The starting design is an 87-residue minibinder modelled against the bacterial crossover junction endodeoxyribonuclease RuvC.

Target sequence: MKVLGIDPGLATTGYAVIQEGGSSSLNRMKVLEAGVIRTPPGDPIPQRLKSIYDEVVRLIEEYQPQALAVEQLFFNQNVTTAMVVSQARGVVLLAAHCLQVESYTPLEVKRQISGYGRAKKPQIQAMVQRLLGLRELPKPDDAADALAVALCHLLRYRSKLSPLRKRR

Starting binder: DAAREAHLRLIAELVGRPVESLRSARIDSMELYPAAPDAPDAPDGDRVGVKVIAQERRPGGERESVLYAYVPRASLAVLRRAIEALR

The predicted pose of the binder on its target:
């Protein structure tokens, strides 16, 4: 299974493409690409949103992922920031309209990766790094956050494949 | 030009990407990417992990990316030269 993970933002949108390994002996997840989409702060918002949309469409065309995993808004952000993130998130959802789309809150991501919803960022980053077999996470943090969202989805997908059914 | 296209096709083949996805990118660098102690290993012992850093600039924005690949060790010098030629 190949997943496109997205951490939406107007100035910077993080993305990651990860793939479940098919080898029965290793059964490892592989990072194919991780990075960011940047838009100029001086450009009109509609043009910045179009740029995010176009790049996500290109990523979907390049990788043909089965699913998009996207970060959901959570409480404790100021209203202005939440509105801008919602706009970026909206065009990401539109670009992925033909895919299976799953949204994850920051707490859900933390819980899925570490088993502990109150885990601190360094703990989550260490688990992501280890589970993906990376010596270091990509910079900037937006790309690493997108990796975490994508990883969260793959871990949920694996948990849906019952261990008893896989062994039978 | 023909030389640029040949270098781009070589990079695409070695990193396992369609050449079309790389045509609009500026390939900045390549770094060796040694496996973490508990990372999945390559089944083939003559392969090494690499990170290829690329930027794609378009009207209205840019995409900055790290491409992760396992390439034959024997291909490292050729891959490095191809990337330098495109910079």
């Amino acid at each position: 299974m190949k997943v496109l993970g997205i951490d939406p933002g107007l100035a910077t949108t993080g993305y990651a493409v990860i793939q479940e390994g098919g080898s029965s002996s290793l059964n490892r997840m592989k990072v194919l690409e991780a990075g960011v989409i940047r838009t100029p702060p001086g450009d009109p918002i509609p043009q910045r949103l179009k740029s995010i949309y176009d790049e996500v469409v290109r990523l979907i065309e390049e990788y043909q992922p089965q699913a998009l995993a996207v970060e959901q808004l959570f409480f404790n952000q100021n209203v202005t920031t939440a509105m801008v993130v919602s706009q970026a998130r909206g065009v990401v959802l539109l670009a992925a309209h033909c895919l299976q789309v799953e949204s994850y809150t920051p707490l859900e991501v933390k819980r899925q990766i570490s088993g502990y919803g109150r885990a601190k960022k360094p703990q989550i980053q260490a688990m992501v790094q280890r589970l993906l077999g990376l010596r270091e996470l990509p910079k900037p943090d937006d790309a690493a956050d997108a990796l975490a969202v994508a990883l969260c989805h793959l871990l949920r997908y694996r948990s849906k494949l019952s261990p008893l059914r896989k062994r039978r | 030009d023909a030389a640029r296209e040949a270098h781009l096709r070589l990079i695409a083949e070695l990193v396992g990407r369609p050449v079309e996805s790389l045509r609009s990118a500026r390939i900045d660098s390549m770094e060796l990417y040694p496996a973490a102690p508990d990372a999945p290993d390559a089944p083939d012992g003559d392969r090494v992990g690499v990170k290829v850093i690329a930027q794609e600039r378009r009207p209205g924005g840019e995409r900055e990316s790290v491409l992760y690949a396992y390439v034959p060790r024997a291909s490292l010098a050729v891959l490095r030269r191809a990337i330098e030629a495109l910079r």

The binder lays its third strand alongside a target strand, with binder residues 62, 64, 66 and 68 hydrogen bonding, backbone to backbone, to target Arg38, Val36, Ala34 and Leu32. Side chains from this strand and nearby loops reach the surrounding target surface. All structures and outcomes here come from prediction, so real binding may differ. Each round mutates the parent sequence, meaning the best binder so far, and is compared with it.

## Round 1: Val15 to Thr

Val15, in the binder's first helix, has no steady contact with the target. Mutating it to Thr is computed to be neutral, so the parent stays. Thr is similar in size and makes no lasting contact either.

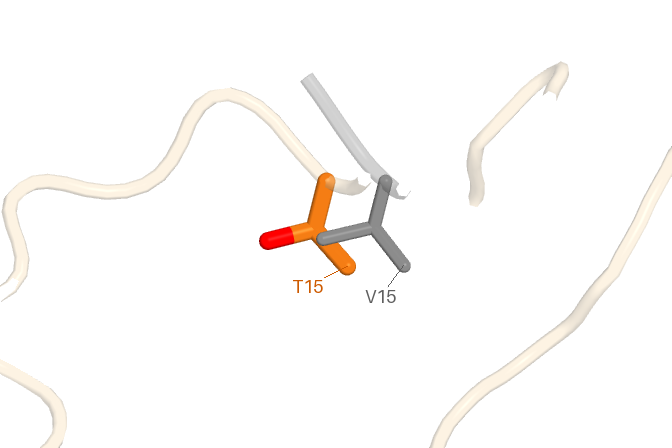
Val15 to Thr, with no target residue near enough to draw; close-ups show old side chains in gray, new ones in orange and target residues in blue. The close-ups each come from a single predicted structure, whose polar contacts are dashed; a bond that most other predictions lack is treated as absent in the text.

## Round 2: Val15 to Thr and Glu62 to Met

Val15 to Thr is now paired with Glu62 to Met in the binder's third strand, where the glutamate's backbone bonds to target Arg38. The result is a predicted gain, and both mutations enter the parent.

Met62 keeps the backbone bond and adds no steady contact, while Thr15 stays off the target. Since Thr15 alone made no difference, position 62 probably matters more. Shedding a negative charge may help against a surface with several glutamates, but the contacts do not show this.

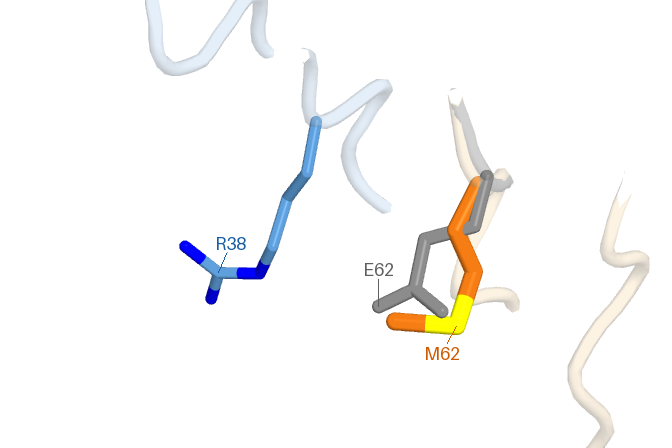
Glu62 to Met, with target Arg38.

## Round 3: His7 to Leu

His7 sits in the first helix, out of steady reach of the target. Changing it to Leu is computed to be favorable, and it is carried forward.

Leu7 does not engage the target either, and binder Tyr33 stops resting on target Leu134, so the interface offers no explanation. Leucine favors helices and might steady the binder's own fold.

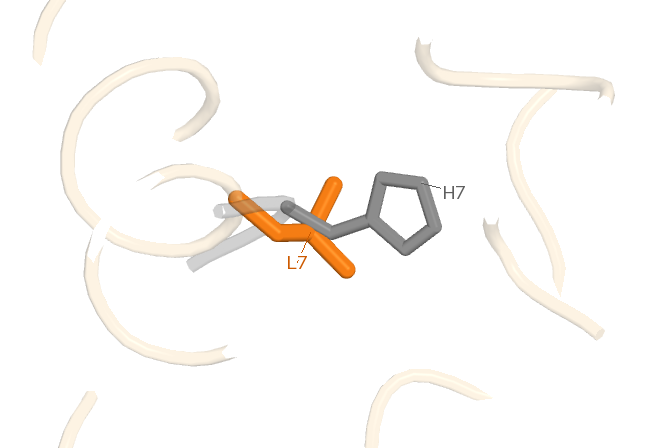
His7 to Leu, with no target residue in range.

## Round 4: Ala36 to Ile

Binder Ala36, a loop residue lying against target Arg135, becomes Ile. The prediction is essentially unchanged, and Ala stays.

The larger side chain covers target Gly133 and Leu134 as well as Arg135, but binder Tyr33 loses its hydrogen bond to the Arg135 backbone. The two changes may cancel.

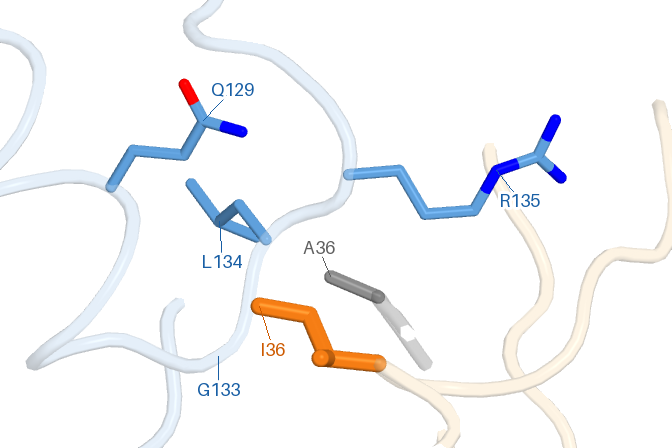
Ala36 to Ile, with target Gln129, Gly133, Leu134 and Arg135.

## Round 5: Leu14 to Ala

Leu14, another first-helix residue without a steady target contact, is trimmed to Ala. This brings a predicted gain and joins the parent.

Ala14 also stays clear of the target. The only new neighbors are binder Glu31 and target Glu136, like charges that would hardly help, so any benefit is presumably indirect, perhaps in how the helix settles against the rest of the binder.

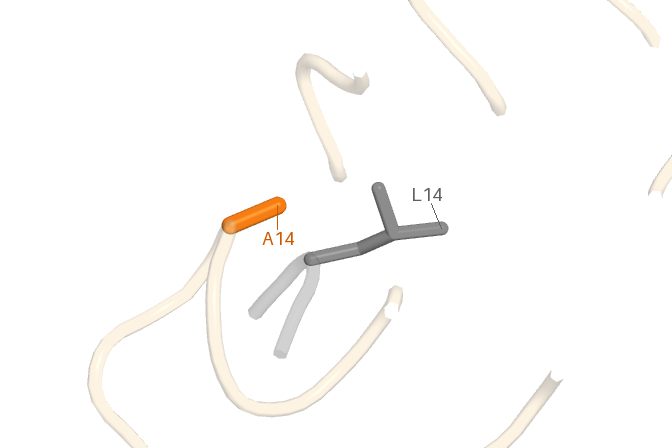
Leu14 to Ala, with no target residue close by.

## Round 6: Ile53 to Arg and Met62 to Ser

Ile53 in the binder's second strand, which makes no lasting target contact, becomes Arg, and Met62, backbone-bonded to target Arg38, becomes Ser. The pair is computed to be neutral and is not kept.

Arg53 finds no steady partner. Ser62 preserves the backbone bond, which does not require a long side chain.

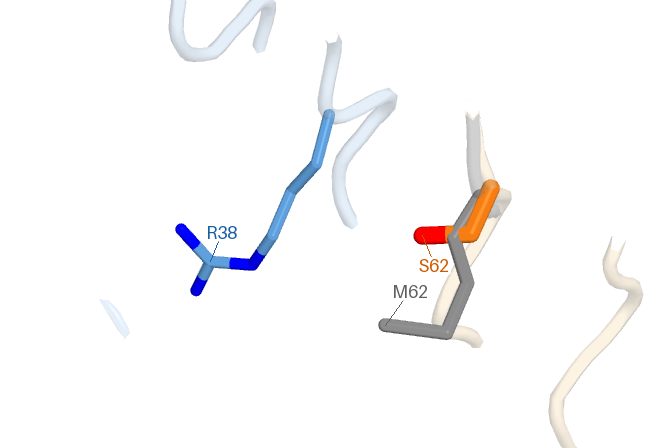
Met62 to Ser, with target Arg38.

## Round 7: Lys51 to Asn and Met62 to Ser

Lys51, in the second strand, forms a salt bridge with target Glu136. It is mutated to Asn, while Met62, paired with target Arg38, again becomes Ser. There is no appreciable predicted change, so the parent stands.

Ser62 keeps its backbone bond, but Asn51 leaves the target, and binder Tyr33 and Ala35 lose contacts with target Arg135 and Glu136. Meanwhile, binder Pro40 meets target Arg28, and binder Tyr68 gains packing on target Leu32 and Glu33. The salt bridge seems dispensable, at least with these adjustments.

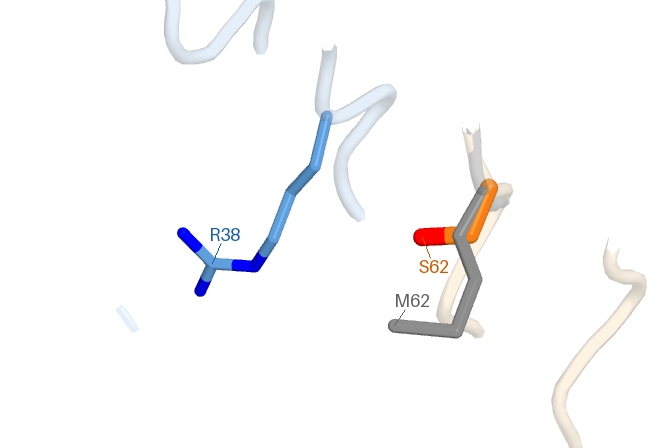
Met62 to Ser in the Asn51 variant, with target Arg38.

## Round 8: Val66 to Asp and Leu67 to Val

Both positions lie in the third strand, where Val66 pairs with the backbone of target Ala34 and Leu67 leans on target Glu33. Mutating them to Asp and Val gives a predicted loss, and neither is kept.

Both contacts survive, and binder Ser65 gains a hydrogen bond to target Glu33, but binder Tyr33 loses its packing on target Glu136 and binder Ala35 its bond to target Arg135. Aspartate is a poor strand former and brings negative charge near Glu33, making it a plausible culprit, though the two mutations cannot be separated.

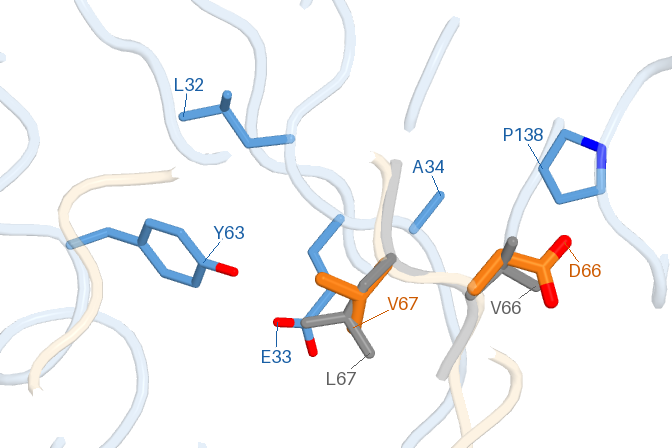
Val66 to Asp and Leu67 to Val, with target Leu32, Glu33, Ala34, Tyr63 and Pro138.

## Round 9: Pro34 to Ala and Asp38 to Asn

In a binder loop, Pro34 grazes target Arg135 and Asp38 forms a salt bridge with target Arg130. Replacing them with Ala and Asn leaves the prediction about level, and the parent is retained.

Ala34 has no steady contact, and uncharged Asn38 only brushes target Arg28, Arg130 and Gly133. Binder Tyr33 and Ala35 also give up contacts with target Arg135 and Glu136. That so much can loosen suggests this loop contributes little.

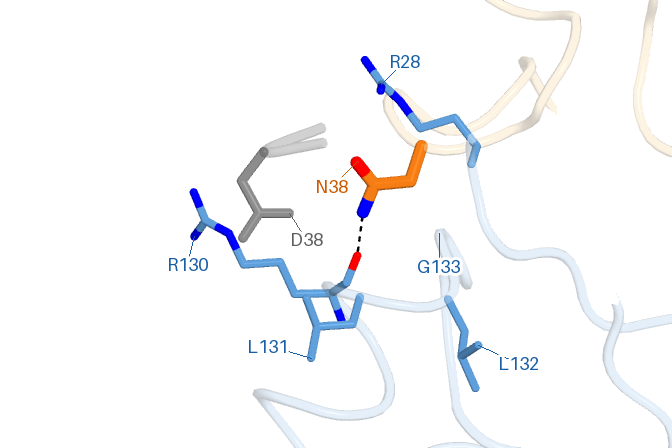
Asp38 to Asn, with the old binder laid onto the new pose and target Arg28, Arg130, Leu131, Leu132 and Gly133 drawn.

## Round 10: Arg63 to Phe

Binder Arg63 reaches from the third strand to hydrogen bond with target Tyr15, lie against Tyr15 and Leu59, and form salt bridges with target Glu33 and Glu62. Mutating it to Phe is computed to be strongly unfavorable, so Arg stays.

The variant cannot be placed reliably on the target. Phe offers a nonpolar surface, but it can neither donate the hydrogen bond nor balance the glutamates, which likely explains the loss.

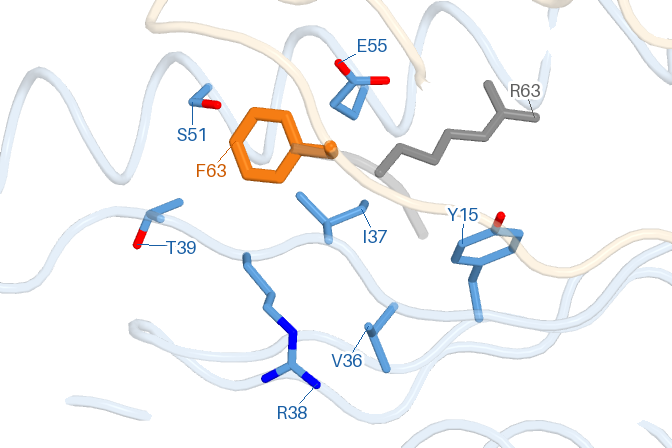
Arg63 to Phe laid onto the parent's pose, with target Tyr15, Val36, Ile37, Arg38, Thr39, Ser51 and Glu55.

## Round 11: Met62 to Ser

Met62, whose backbone bonds to target Arg38, now becomes Ser on its own. The mutation is computed to be neutral, and Met remains.

The bond to Arg38 holds, although binder Ala35 loses its bond to target Arg135. With Ser serving as well as Met, the predicted gain in round 2 more likely reflects removing Glu than anything particular to methionine.

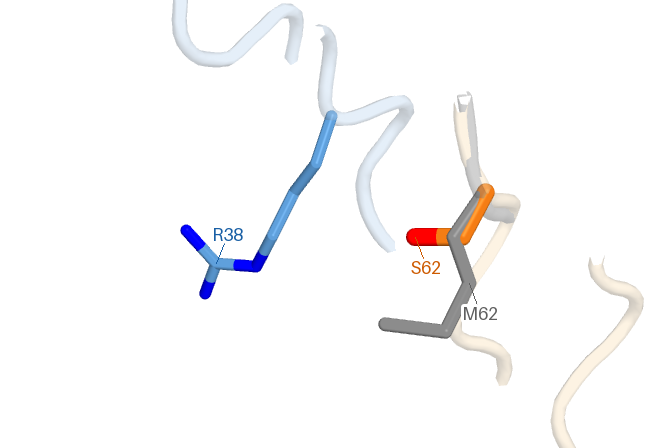
Met62 to Ser alone, with target Arg38.

## Round 12: Glu64 to Asp

Binder Glu64 pairs with the backbone of target Val36, rests against Val36 and Arg38, and makes a salt bridge with Arg38. Shortening it to Asp produces a large predicted loss, and the parent is unchanged.

No trustworthy bound arrangement emerges, so charge alone is evidently not enough. Asp is one methylene shorter and less suited to strands, and it may give up both the packing and the reach to Arg38.

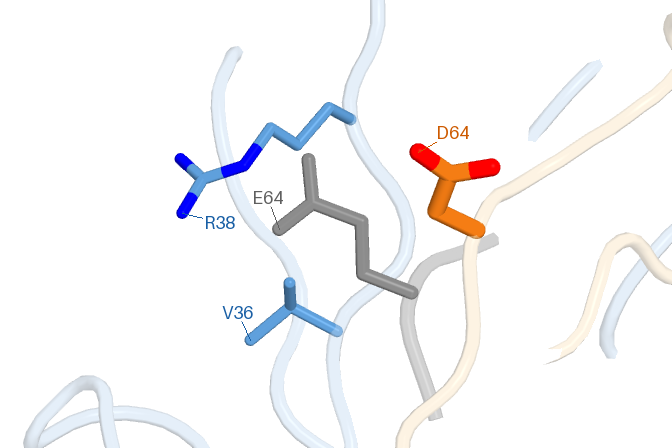
Glu64 to Asp laid onto the parent's pose, with target Val36 and Arg38.

## Round 13: Pro40 to Phe and Arg63 to Ile

Binder Pro40, a loop residue touching target Asn27, becomes Phe. Arg63, which engages target Tyr15, Leu59, Glu33 and Glu62, becomes Ile. Together they are computed to be highly unfavorable and are dropped.

Phe40 only skims target Lys30. Ile63 packs against target Tyr15, Ile37 and Glu55, but without the hydrogen bond or salt bridges. Binder Arg17 and Ser21 also lose their packing on target Glu62, as does binder Tyr33 on target Glu136. Given round 10, losing the arginine could suffice, although Phe40 may contribute.

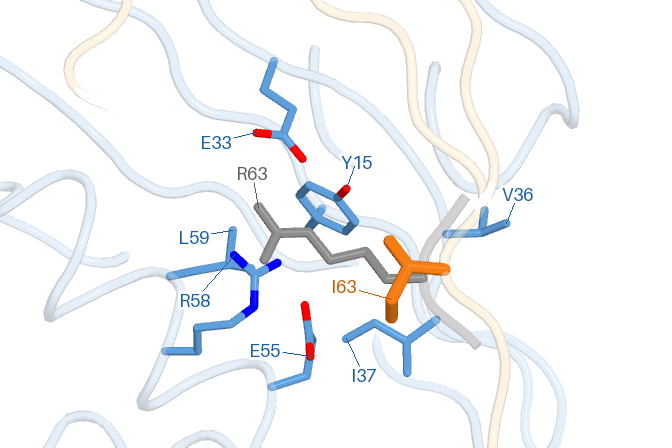
Arg63 to Ile, with target Tyr15, Glu33, Val36, Ile37, Glu55, Arg58 and Leu59.

## Round 14: Val66 to Ala and Tyr68 to Lys

Binder Val66, paired with target Ala34, becomes Ala. Tyr68, which bonds to the backbone of target Leu32 and lies on Val31 and Leu134, becomes Lys. A large predicted loss follows, and neither mutation is adopted.

The model finds no dependable placement. Ala favors strands less than Val, and Lys puts a flexible, charged chain where a ring covered hydrophobic residues. Either or both could be responsible.

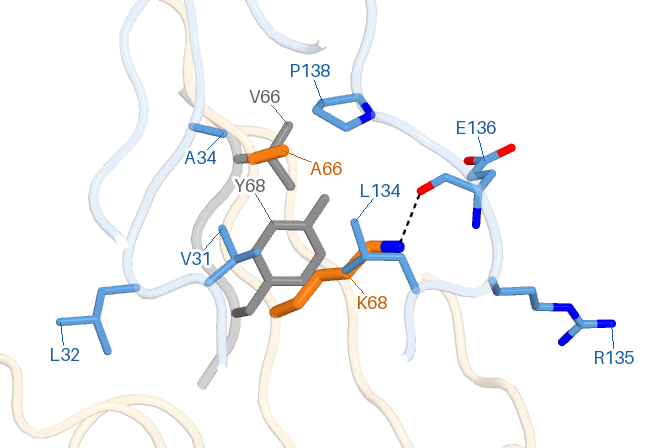
Tyr68 to Lys and Val66 to Ala, with target Val31, Leu32, Ala34, Leu134, Arg135, Glu136 and Pro138.

## Round 15: Arg63 to Tyr

Binder Arg63, with its links to target Tyr15, Leu59, Glu33 and Glu62, is mutated to Tyr. The predicted loss is again large, and Arg is kept.

The binder's position is too uncertain to read contacts from. Tyrosine can hydrogen bond, but like Phe and Ile it lacks arginine's positive charge and flexible reach, which this site appears to need.

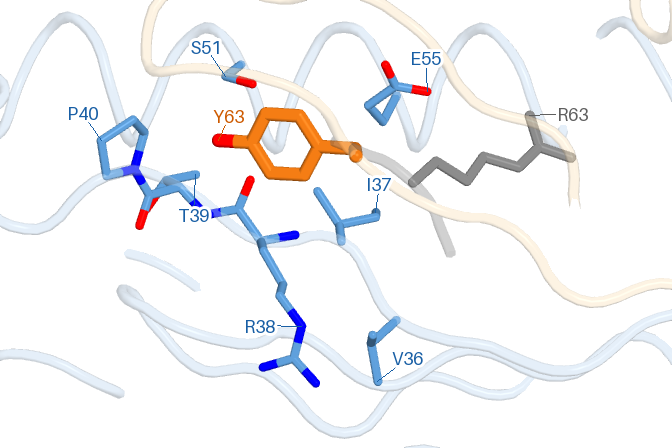
Arg63 to Tyr laid onto the parent's pose, with target Val36, Ile37, Arg38, Thr39, Pro40, Ser51 and Glu55.

## Round 16: Ile53 to Arg

Binder Ile53, with no steady target contact, becomes Arg by itself. The computed outcome is about even, so Ile stays.

Arg53 just reaches target Glu136 without forming a salt bridge, while binder Tyr33 loses its packing there and Ala35 its bond to target Arg135. An opposite charge nearby does not guarantee a useful pairing.

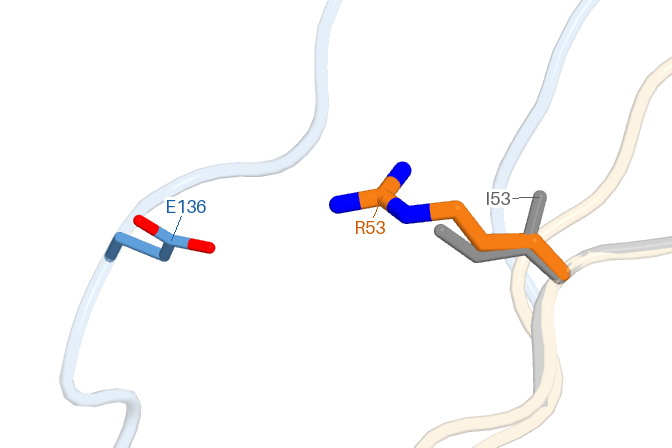
Ile53 to Arg, with target Glu136.

## What this target wants

The best design is the parent from round 5, carrying His7 to Leu, Leu14 to Ala, Val15 to Thr and Glu62 to Met. It is a large predicted gain over the start, with a confidently modelled interface, although none of these mutations adds a steady side-chain contact of its own.

Final binder: DAAREALLRLIAEATGRPVESLRSARIDSMELYPAAPDAPDAPDGDRVGVKVIAQERRPGGMRESVLYAYVPRASLAVLRRAIEALR

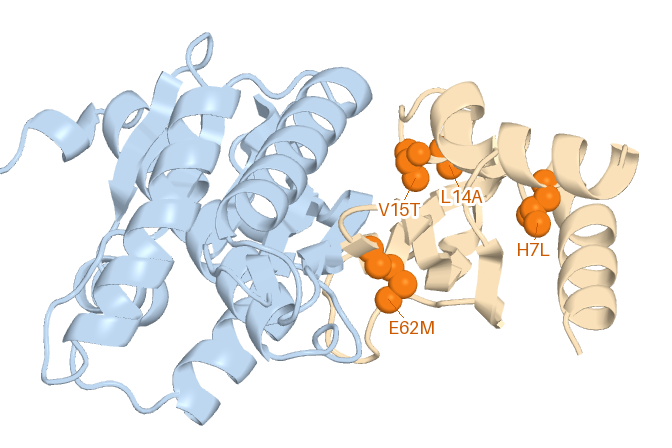
The final complex, with the target in pale blue, the binder in pale orange and the mutated side chains as orange spheres.

The predictions favor a binder strand, residues 62 to 68, paired with target residues 32 to 38. The clearest requirements are Arg at binder 63, between target Tyr15 and the acidic Glu33 and Glu62, and full-length Glu at binder 64, against target Val36 and Arg38. They also favor keeping strand-friendly Val66, Leu67, and aromatic Tyr68 over target Val31 and Leu134, though these were only changed in pairs. At binder 62, uncharged Met or Ser appears preferable to Glu.

The modelled contacts with target residues 130 to 136 are more forgiving, and adding bulk or charge there brings no predicted gain, whereas changes in the binder's first helix can help without touching the target. Avoid aromatic or aliphatic replacements for Arg63, shortening Glu64, and combinations that weaken the pairing strand or uncover its hydrophobic end.